The target is the gamma-glutamylcyclotransferase AIG2-like domain-containing protein from Gammaproteobacteria, possibly one domain of a longer chain.

Target sequence: MAGLEGGQILYYAYGSNLHPERLGARIPSSRLLGTAELSGYQLLFHKRGADQSAKCNALFTGDDKHLLLGALFAMDAAEKPILDEIEGAGYVVSEVMVKHQGDEHLAFMYVAEPDYIDESLKPYQWYKEFVYHGARFLAFPERYIGDLIDVAAVDDADSERHARNERVLARMR

The site combines strands and loops. Its strands offer nonpolar and aromatic side chains, among them Tyr41, Leu59, Phe60, Val92, Met97 and Val111 of the target, interspersed with the acidic residues Glu95 and Glu104. The loops around it contribute Gly40, the run from Thr61 to Asp64, and a stretch from Glu113 to Glu119 that includes Pro114 and Ile117. The binder is an 83-residue minibinder that meets this surface with its second and third helices.

Starting binder sequence: TLAEYEREARRIFRTVERRLRRGRSRSAYYSGQRRLERLYERAFREDDERAIALIRQYVRVLAAFLRSGGLREFERRLARLLR

Predicted structure:
Amino acid sequence: MAGLEGGQILYYAYGSNLHPERLGARIPSSRLLGTAELSGYQLLFHKRGADQSAKCNALFTGDDKHLLLGALFAMDAAEKPILDEIEGAGYVVSEVMVKHQGDEHLAFMYVAEPDYIDESLKPYQWYKEFVYHGARFLAFPERYIGDLIDVAAVDDADSERHARNERVLARMR
Amino acid sequence: TLAEYEREARRIFRTVERRLRRGRSRSAYYSGQRRLERLYERAFREDDERAIALIRQYVRVLAAFLRSGGLREFERRLARLLR
Repeated sequence: MAGLEGGQILYYAYGSNLHPERLGARIPSSRLLGTAELSGYQLLFHKRGADQSAKCNALFTGDDKHLLLGALFAMDAAEKPILDEIEGAGYVVSEVMVKHQGDEHLAFMYVAEPDYIDESLKPYQWYKEFVYHGARFLAFPERYIGDLIDVAAVDDADSERHARNERVLARMR
Repeated sequence: TLAEYEREARRIFRTVERRLRRGRSRSAYYSGQRRLERLYERAFREDDERAIALIRQYVRVLAAFLRSGGLREFERRLARLLR
């Protein structure tokens, strides 16, 4: 049930790339297949980004009560290096079996290297907004979205970075 | 094989246990979790359901430590798992 064509791979996004508008602007070949679940993982905002703010991580807990929600995308394998560059230092690829429409699919996702986990950081508000609006677009359960709303965030003092991301967010609202 | 997965998982746990006895470190927890996750990825790629189930048990003990933060609780859970 993976990909429609040869040369395509499955990407599982659970953070700022949840919304197809954001991912599509970065990875033109991407196509949203729908939502998917990953059991035994917990969403946390504790990966240290290059901008010294917290980014999303999928922490493997092995606990069946923990359920990560995300988006399953098909994309050209040739564009994966572009996505790797965008994700940057501190993320590595993990291959996982995600549940989509009752079936399991092998997909890749990005997880934080241990040395890039910093629980003292908070996400910038615009980053949290990408995750929130992606979750909204995908109609994630209200309890899941409520937990996202409760994540503490800070304003980005870099006005140009703030403005750039607000322009992208305006297209998702 | 399952025996190989179990030996590796036990080695990871014992390494984490030794580091925790010297002093508490959240980095030791995250390193152990990442190592078990890589082992889990291997088991998935090999479609080894028994290894997957076994590794999840070891990961659950580490996850419980993150929630409790206590070395004694970690040791109690580990002892039950290795029983």

All structures and effects reported here are computed by a structural model; they are plausible, but no experiment has tested them.

In the starting design, binder residues Arg26 and Tyr30 reach target Glu119 at one end of helix 2, Glu37 bonds to target Tyr41 and Ser94 near the middle, and Arg45 pairs with target Glu95 further along. On helix 3, Arg56 pairs with target Asp64, while Val59 and Arg60 lie against the Phe60–Gly62 stretch. This design is the first parent.

Trial 1 makes one replacement in binder helix 3, Arg56→Phe. The variant is expected to be a far weaker binder, so the parent stays. Arg56 forms a salt bridge with target Asp64 in the parent; with Phe56 the model finds no dependable placement on the target, and no new contacts can be read. A likely factor is charge, since Phe cannot pair with an acidic residue.

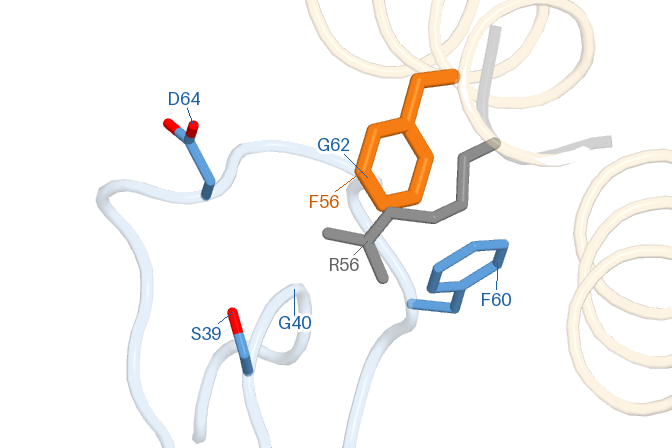
Binder Arg56→Phe, with the old side chain in gray, the new one in orange, and target residues Ser39, Gly40, Phe60, Gly62 and Asp64 in blue. Throughout, dashed lines are the polar contacts of just the one model drawn; the description keeps to bonds found in a majority of the models.

Trial 2 makes three replacements along binder helix 2, Arg26→Leu/Ser31→Thr/Glu37→Asp. Predicted binding is far weaker, and the starting design remains the parent. There, Arg26 forms a salt bridge with target Glu119, Ser31 only grazes target Pro114, and Glu37 hydrogen-bonds to target Tyr41 and Ser94 while touching Tyr41 and Phe60. The variant has no reliable modelled pose. Losing the positive charge opposite Glu119 may contribute, but the three replacements cannot be separated.

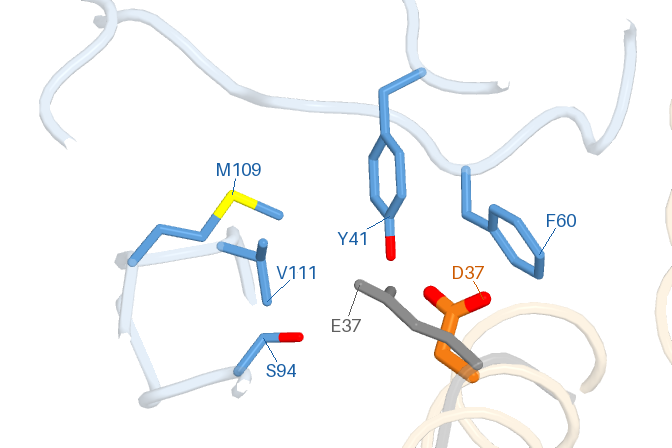
Binder Glu37→Asp, with the variant laid onto the earlier design's pose, near target residues Tyr41, Phe60, Ser94, Met109 and Val111.

Trial 3 returns to helix 3 with Arg60→Lys. Predicted affinity rises, and the variant becomes the parent. Arg60 rests against target Gly62; Lys60 keeps that contact and adds one with target Asp63. Both side chains are positively charged, so the benefit probably lies in the added approach to an acidic residue rather than in charge alone.

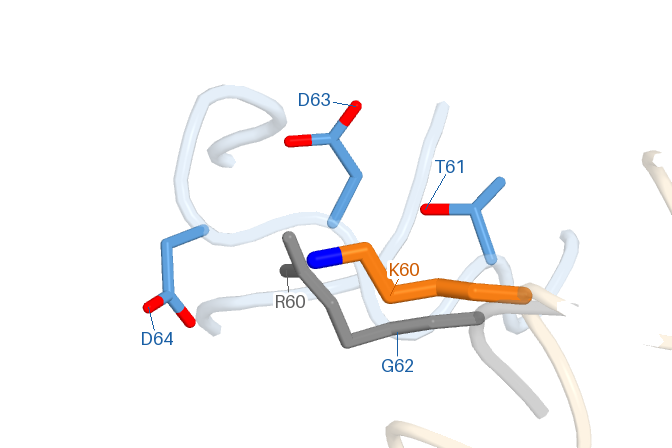
Binder Arg60→Lys beside target residues Thr61, Gly62, Asp63 and Asp64.

Trial 4 pairs a replacement on helix 2 with one on helix 3, Glu37→Trp/Arg56→His. The model expects a far weaker binder, and the Lys60 design is kept. In it, Glu37 hydrogen-bonds to target Tyr41 and Ser94 and touches Phe60, while Arg56 hydrogen-bonds to target Ser39, contacts Gly62 and forms a salt bridge with Asp64. The double variant does not settle into a trustworthy pose. Trp is much bulkier than Glu and has no negative charge, which may disrupt this polar spot, though the share owed to His56 is unknown.

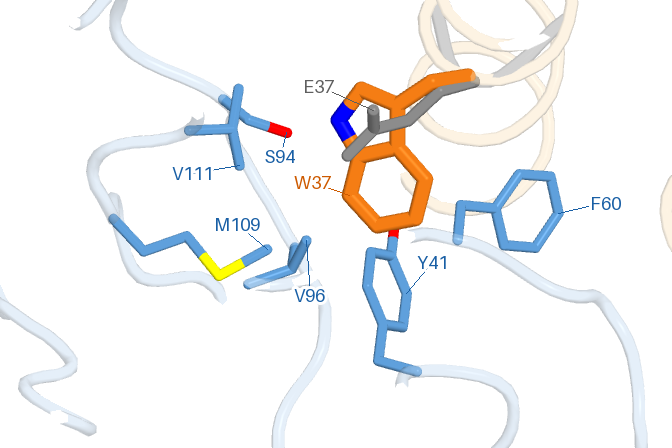
Binder Glu37→Trp, with the variant laid onto the earlier design's pose, near target residues Tyr41, Phe60, Ser94, Val96, Met109 and Val111.

Trial 5 replaces a charged residue on helix 2, Arg34→Phe. Predicted binding is stronger, and Phe34 is carried forward. Arg34 touches only target Pro114, whereas Phe34 lies against target Val92, Glu113 and Pro114. An aromatic, uncharged side chain plausibly suits the nonpolar pair Val92 and Pro114 better. Nearby, binder Gln33 gains contact with target Phe60, and Arg38 gains a hydrogen bond to the backbone of target Val93. Glu41 exchanges its hydrogen bond with target Ser94 for one to the backbone of Glu95.

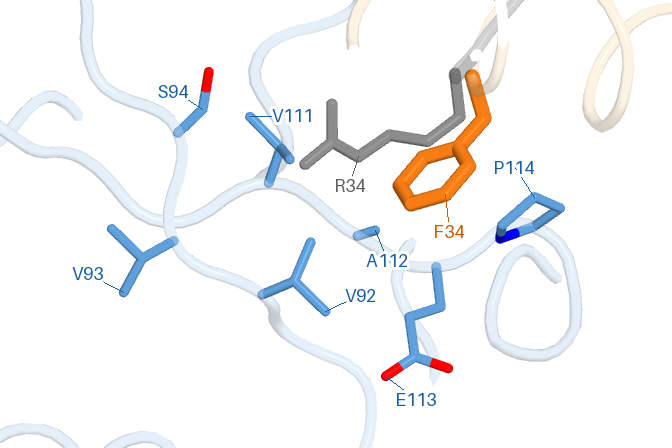
Binder Arg34→Phe among target residues Val92, Val93, Ser94, Val111, Ala112, Glu113 and Pro114.

Trial 6 changes three helix 2 positions together, Arg26→Glu/Tyr40→Phe/Arg45→Gln. Predicted affinity falls sharply, and the parent is unchanged. That parent has salt bridges from Arg26 to target Glu119 and from Arg45 to target Glu95, with Tyr40 against target Phe60. No dependable pose emerges for the variant. Removing two positive charges that face acidic residues, and placing a negative one near Glu119, is a reasonable explanation, but the contribution of each replacement is unresolved.

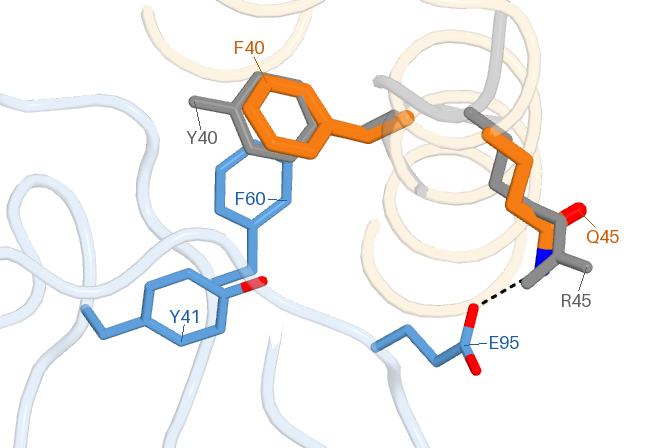
Binder Tyr40→Phe/Arg45→Gln near target residues Tyr41, Phe60 and Glu95.

Trial 7 shortens two side chains, one on each helix, with Gln33→Asn/Val59→Ala. The variant is expected to be a stronger binder and becomes the parent. Gln33 contacts target Leu59 and Phe60 and hydrogen-bonds to the backbone of Phe60; Asn33 keeps only the hydrogen bond. Val59 touches target Phe60 and Thr61, and Ala59 keeps only Phe60. Elsewhere, binder Tyr40 gains contact with target Tyr41. On balance the contacts do not explain the gain, nor do they show which replacement matters.

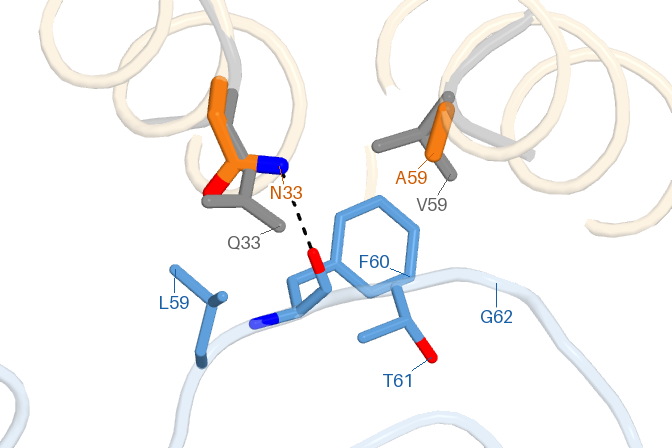
Binder Gln33→Asn/Val59→Ala near target residues Leu59, Phe60, Thr61 and Gly62.

Trial 8 tests Glu37→Asp alone on helix 2. Predicted binding is essentially unchanged, and Glu37 stays in the parent. Glu37 hydrogen-bonds to target Tyr41 and Ser94 and touches Tyr41 and Phe60. Asp37 gives up the bond to Ser94 but keeps the rest, while binder Arg38 loses its hydrogen bond to the backbone of target Val93. The preserved negative charge and remaining contacts may be enough to hold binding level.

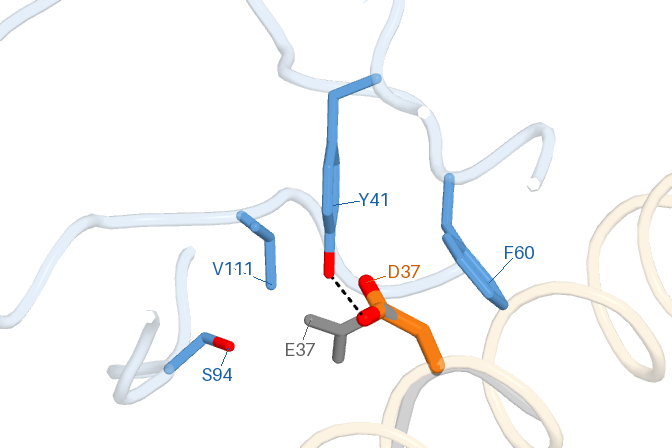
Binder Glu37→Asp near target residues Tyr41, Phe60, Ser94 and Val111.

Trial 9 trims two side chains on helix 2, Leu36→Ala/Tyr40→Phe. The pair is expected to be a weaker binder, so neither replacement is adopted. Leu36 sits against target Phe60, which Ala36 scarcely reaches. Tyr40 contacts target Tyr41 and Phe60, and Phe40 retains only Phe60. Binder Ala63 gains contact with target Thr61. Reduced nonpolar contact from the small Ala36 is a plausible cost, although the two changes are not tested apart.

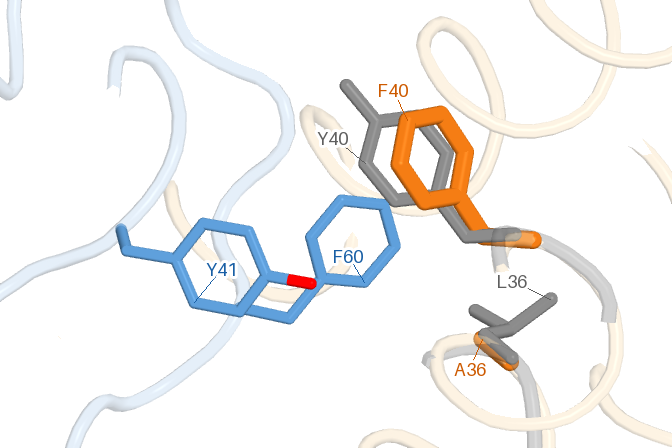
Binder Leu36→Ala/Tyr40→Phe near target residues Tyr41 and Phe60.

Trial 10 combines two replacements on helix 2 with one at the start of helix 3, Tyr40→Phe/Phe44→Ile/Glu49→Arg. Predicted affinity rises, and all three enter the parent. Phe40 keeps the contact with target Phe60 but loses Tyr41, and Ile44 stays against target Met97 as Phe44 does. Glu49 has no settled contact with the target, while Arg49 comes lightly against target Glu104. Opposite charges there may help, but the credit cannot be assigned. Some contacts are also lost: binder Glu37 no longer touches target Tyr41 or bonds to Ser94, and Arg38 drops its bond to the backbone of Val93.

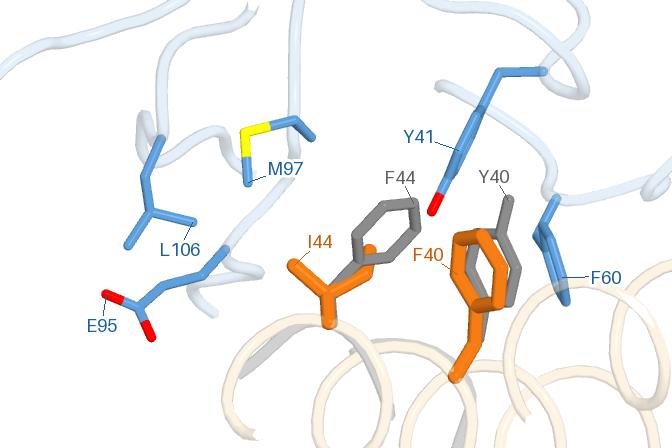
Binder Tyr40→Phe/Phe44→Ile near target residues Tyr41, Phe60, Glu95, Met97 and Leu106.

Trial 11 alters three aromatic or charged positions on helix 2, Arg26→Tyr/Tyr30→Phe/Phe34→Tyr. The model predicts weaker binding, and the parent is retained. Arg26 has a salt bridge with target Glu119, whereas Tyr26 makes no settled contact. Phe30 still touches target His46, Leu59, Ile117 and Glu119, as Tyr30 does, but lacks its hydrogen bond to Glu119. Tyr34 keeps Phe34's contacts with target Val92 and Pro114. The loss of two polar links to Glu119 is the likeliest reason, with the individual effects still entangled.

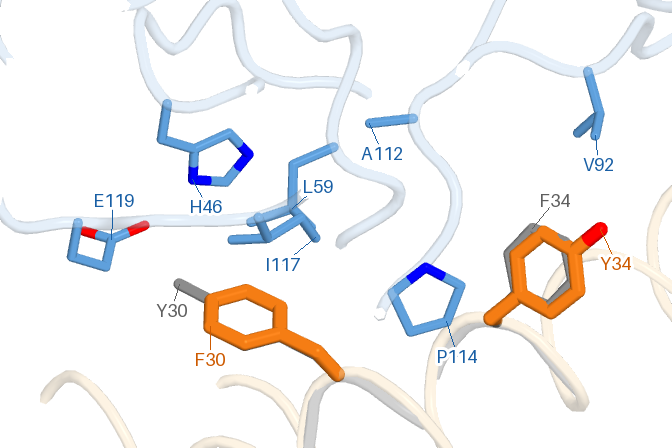
Binder Tyr30→Phe/Phe34→Tyr near target residues His46, Leu59, Val92, Ala112, Pro114, Ile117 and Glu119.

Trial 12 is a small replacement on helix 2, Ser31→Gly. Predicted affinity holds about level, and Ser31 remains in the parent. Both residues only brush target Pro114, so the interface has little to lose or gain from a side chain this small.

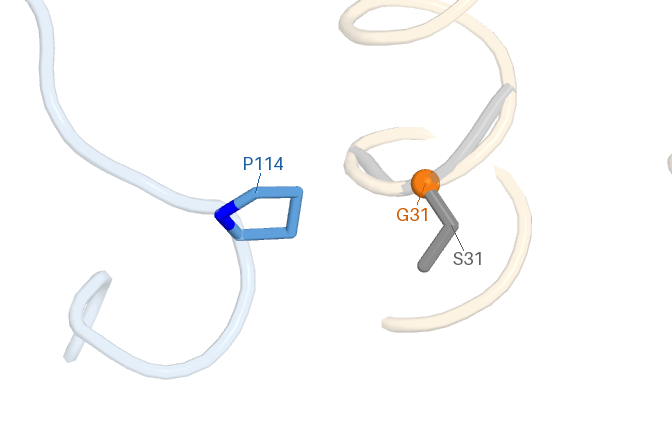
Binder Ser31→Gly beside target residue Pro114.

Trial 13 makes two replacements on helix 3, Arg56→Phe/Ala63→His. Predicted binding is about equal to the parent's, and the parent stays in place. Arg56 hydrogen-bonds to target Ser39, including its backbone, and touches Gly62. Phe56 instead contacts target Ser39, Gly40, Phe60 and Gly62. Ala63 has no settled contact, while His63 lies against target Thr61. New contacts may offset the lost hydrogen bonds, but the pair alone cannot show how.

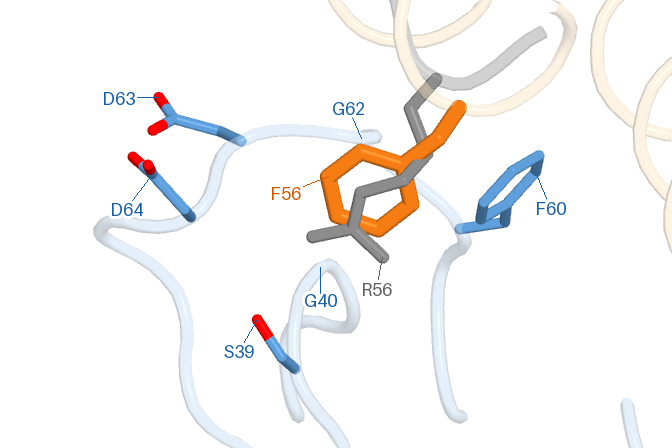
Binder Arg56→Phe near target residues Ser39, Gly40, Phe60, Gly62, Asp63 and Asp64.

Trial 14 changes two neighbouring helix 3 positions, Arg56→Ser/Ala59→Tyr. The variant is expected to be a far weaker binder, and the parent does not change. Arg56 supplies the hydrogen bonds to target Ser39 and a contact with Gly62, and Ala59 fits against target Phe60. The variant yields no reliable pose. Tyr is far larger than Ala and may crowd this close-fitting spot, but the loss of Arg56 could matter as much.

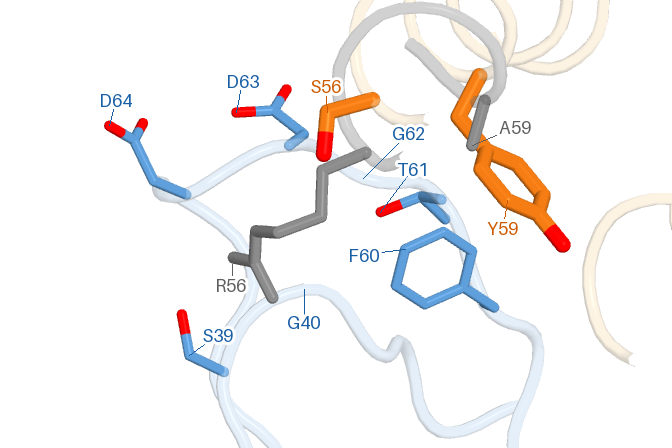
Binder Arg56→Ser/Ala59→Tyr near target residues Ser39, Gly40, Phe60, Thr61, Gly62, Asp63 and Asp64.

Trial 15 joins two helix 2 replacements, Ser31→Gly/Glu37→Asp. No appreciable change in predicted affinity results, and neither is carried forward. Residue 31 grazes target Pro114 either way. In this parent Glu37 touches only target Phe60; Asp37 also touches Tyr41 and hydrogen-bonds to it. That extra bond brings no visible benefit, and the contacts do not say why.

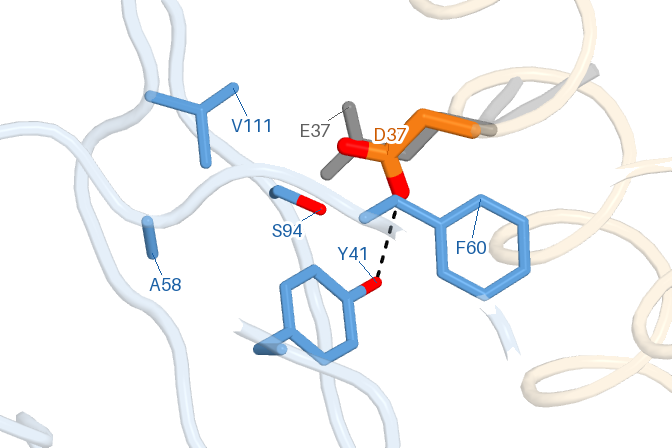
Binder Glu37→Asp near target residues Tyr41, Ala58, Phe60, Ser94 and Val111.

Trial 16 tests Arg56→Phe by itself on helix 3. Predicted binding is weaker, and Arg56 is kept. The hydrogen bonds to target Ser39 disappear, while Phe56 spreads over target Gly40, Phe60, Gly62, Asp63 and Asp64. Binder Glu37 regains its contact with target Tyr41 and its bond to Ser94, and Arg38 regains its bond to the backbone of Val93, but Lys60 loses Asp63. A nonpolar ring beside two acidic residues is probably a poor exchange for a charged, hydrogen-bonding side chain. Since the same replacement is neutral alongside His63, His63 appears to compensate.

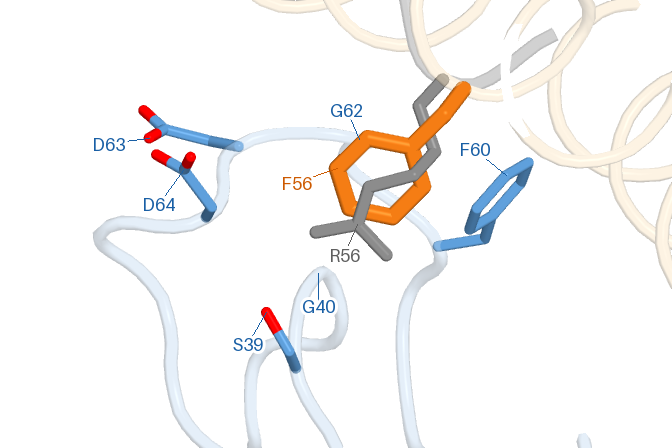
Binder Arg56→Phe, tested alone, near target residues Ser39, Gly40, Phe60, Gly62, Asp63 and Asp64.

Trial 17 pairs a helix 3 replacement with one in the following loop, Ala63→His/Gly70→Asp. Predicted affinity rises, and the variant becomes the parent. Ala63 has no settled target contact; His63 hydrogen-bonds to target Gln42 and touches Thr61. Residue 70 has no settled contact before or after. The polar His63 is therefore the likelier source of the gain, although Asp70 is not tested alone.

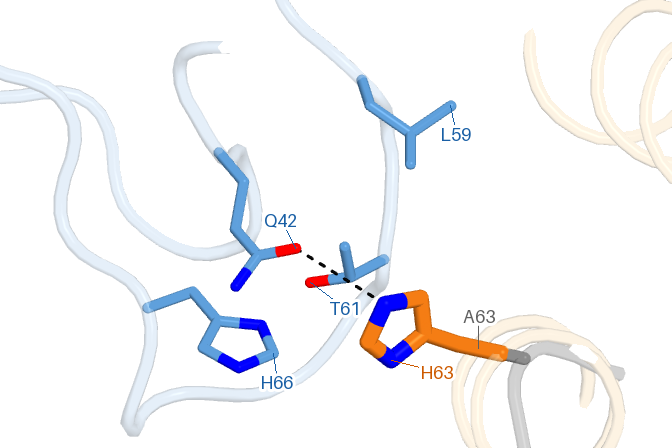
Binder Ala63→His near target residues Gln42, Leu59, Thr61 and His66.

The design from trial 17 is the overall best, and its predicted binding is far stronger than that of the starting design. It carries Asn33, Phe34, Phe40, Ile44, Arg49, Ala59, Lys60, His63 and Asp70.

Final binder sequence: TLAEYEREARRIFRTVERRLRRGRSRSAYYSGNFRLERLFERAIREDDRRAIALIRQYAKVLHAFLRSGDLREFERRLARLLR

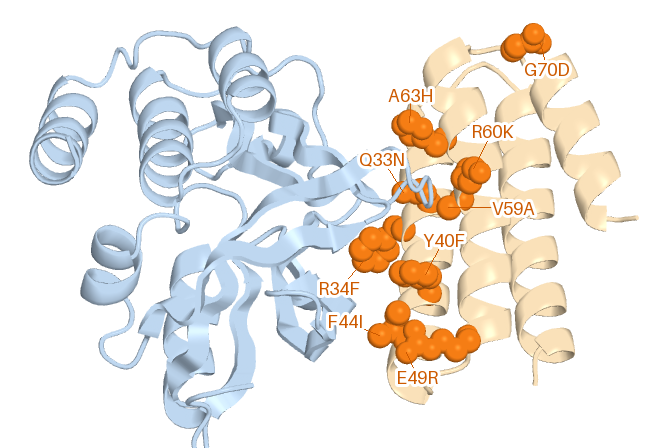
The whole final complex, with the target in pale blue, the binder in pale orange, and the side chains that differ from the starting design shown as orange spheres.

For this target, the predictions favor a binder that matches positive charge to the acidic rim and nonpolar side chains to the strands between. Arg26 and Tyr30 together serve target Glu119, and every variant that replaces Arg26 is predicted to be weaker, though always in company with other changes. Arg45 lies by target Glu95, and Arg49 forms a salt bridge with Glu104 in the final model. Arg56 is best kept: its replacements bring no gain, and Phe alone is weaker. Lys60 is favored near target Asp63.

Position 34 favors an aromatic residue against target Val92 and Pro114, with Phe the clearest choice. Leu36 and Phe40 face target Phe60, and Ile44 meets Met97; shrinking Leu36 looks unwise, though it is tested only alongside another change. Ala59 suits its place against Phe60, while Asn33 bonds to that residue's backbone. Position 63 favors His, which can reach target Gln42 and Thr61.

Position 37 tolerates either acidic residue, and position 31 accepts Ser or Gly equally. What the predictions advise against is removing positive charge opposite the target's acidic residues, or putting large aromatic side chains at positions 37 and 59, with the caveat that both bulky replacements are tested only in combination.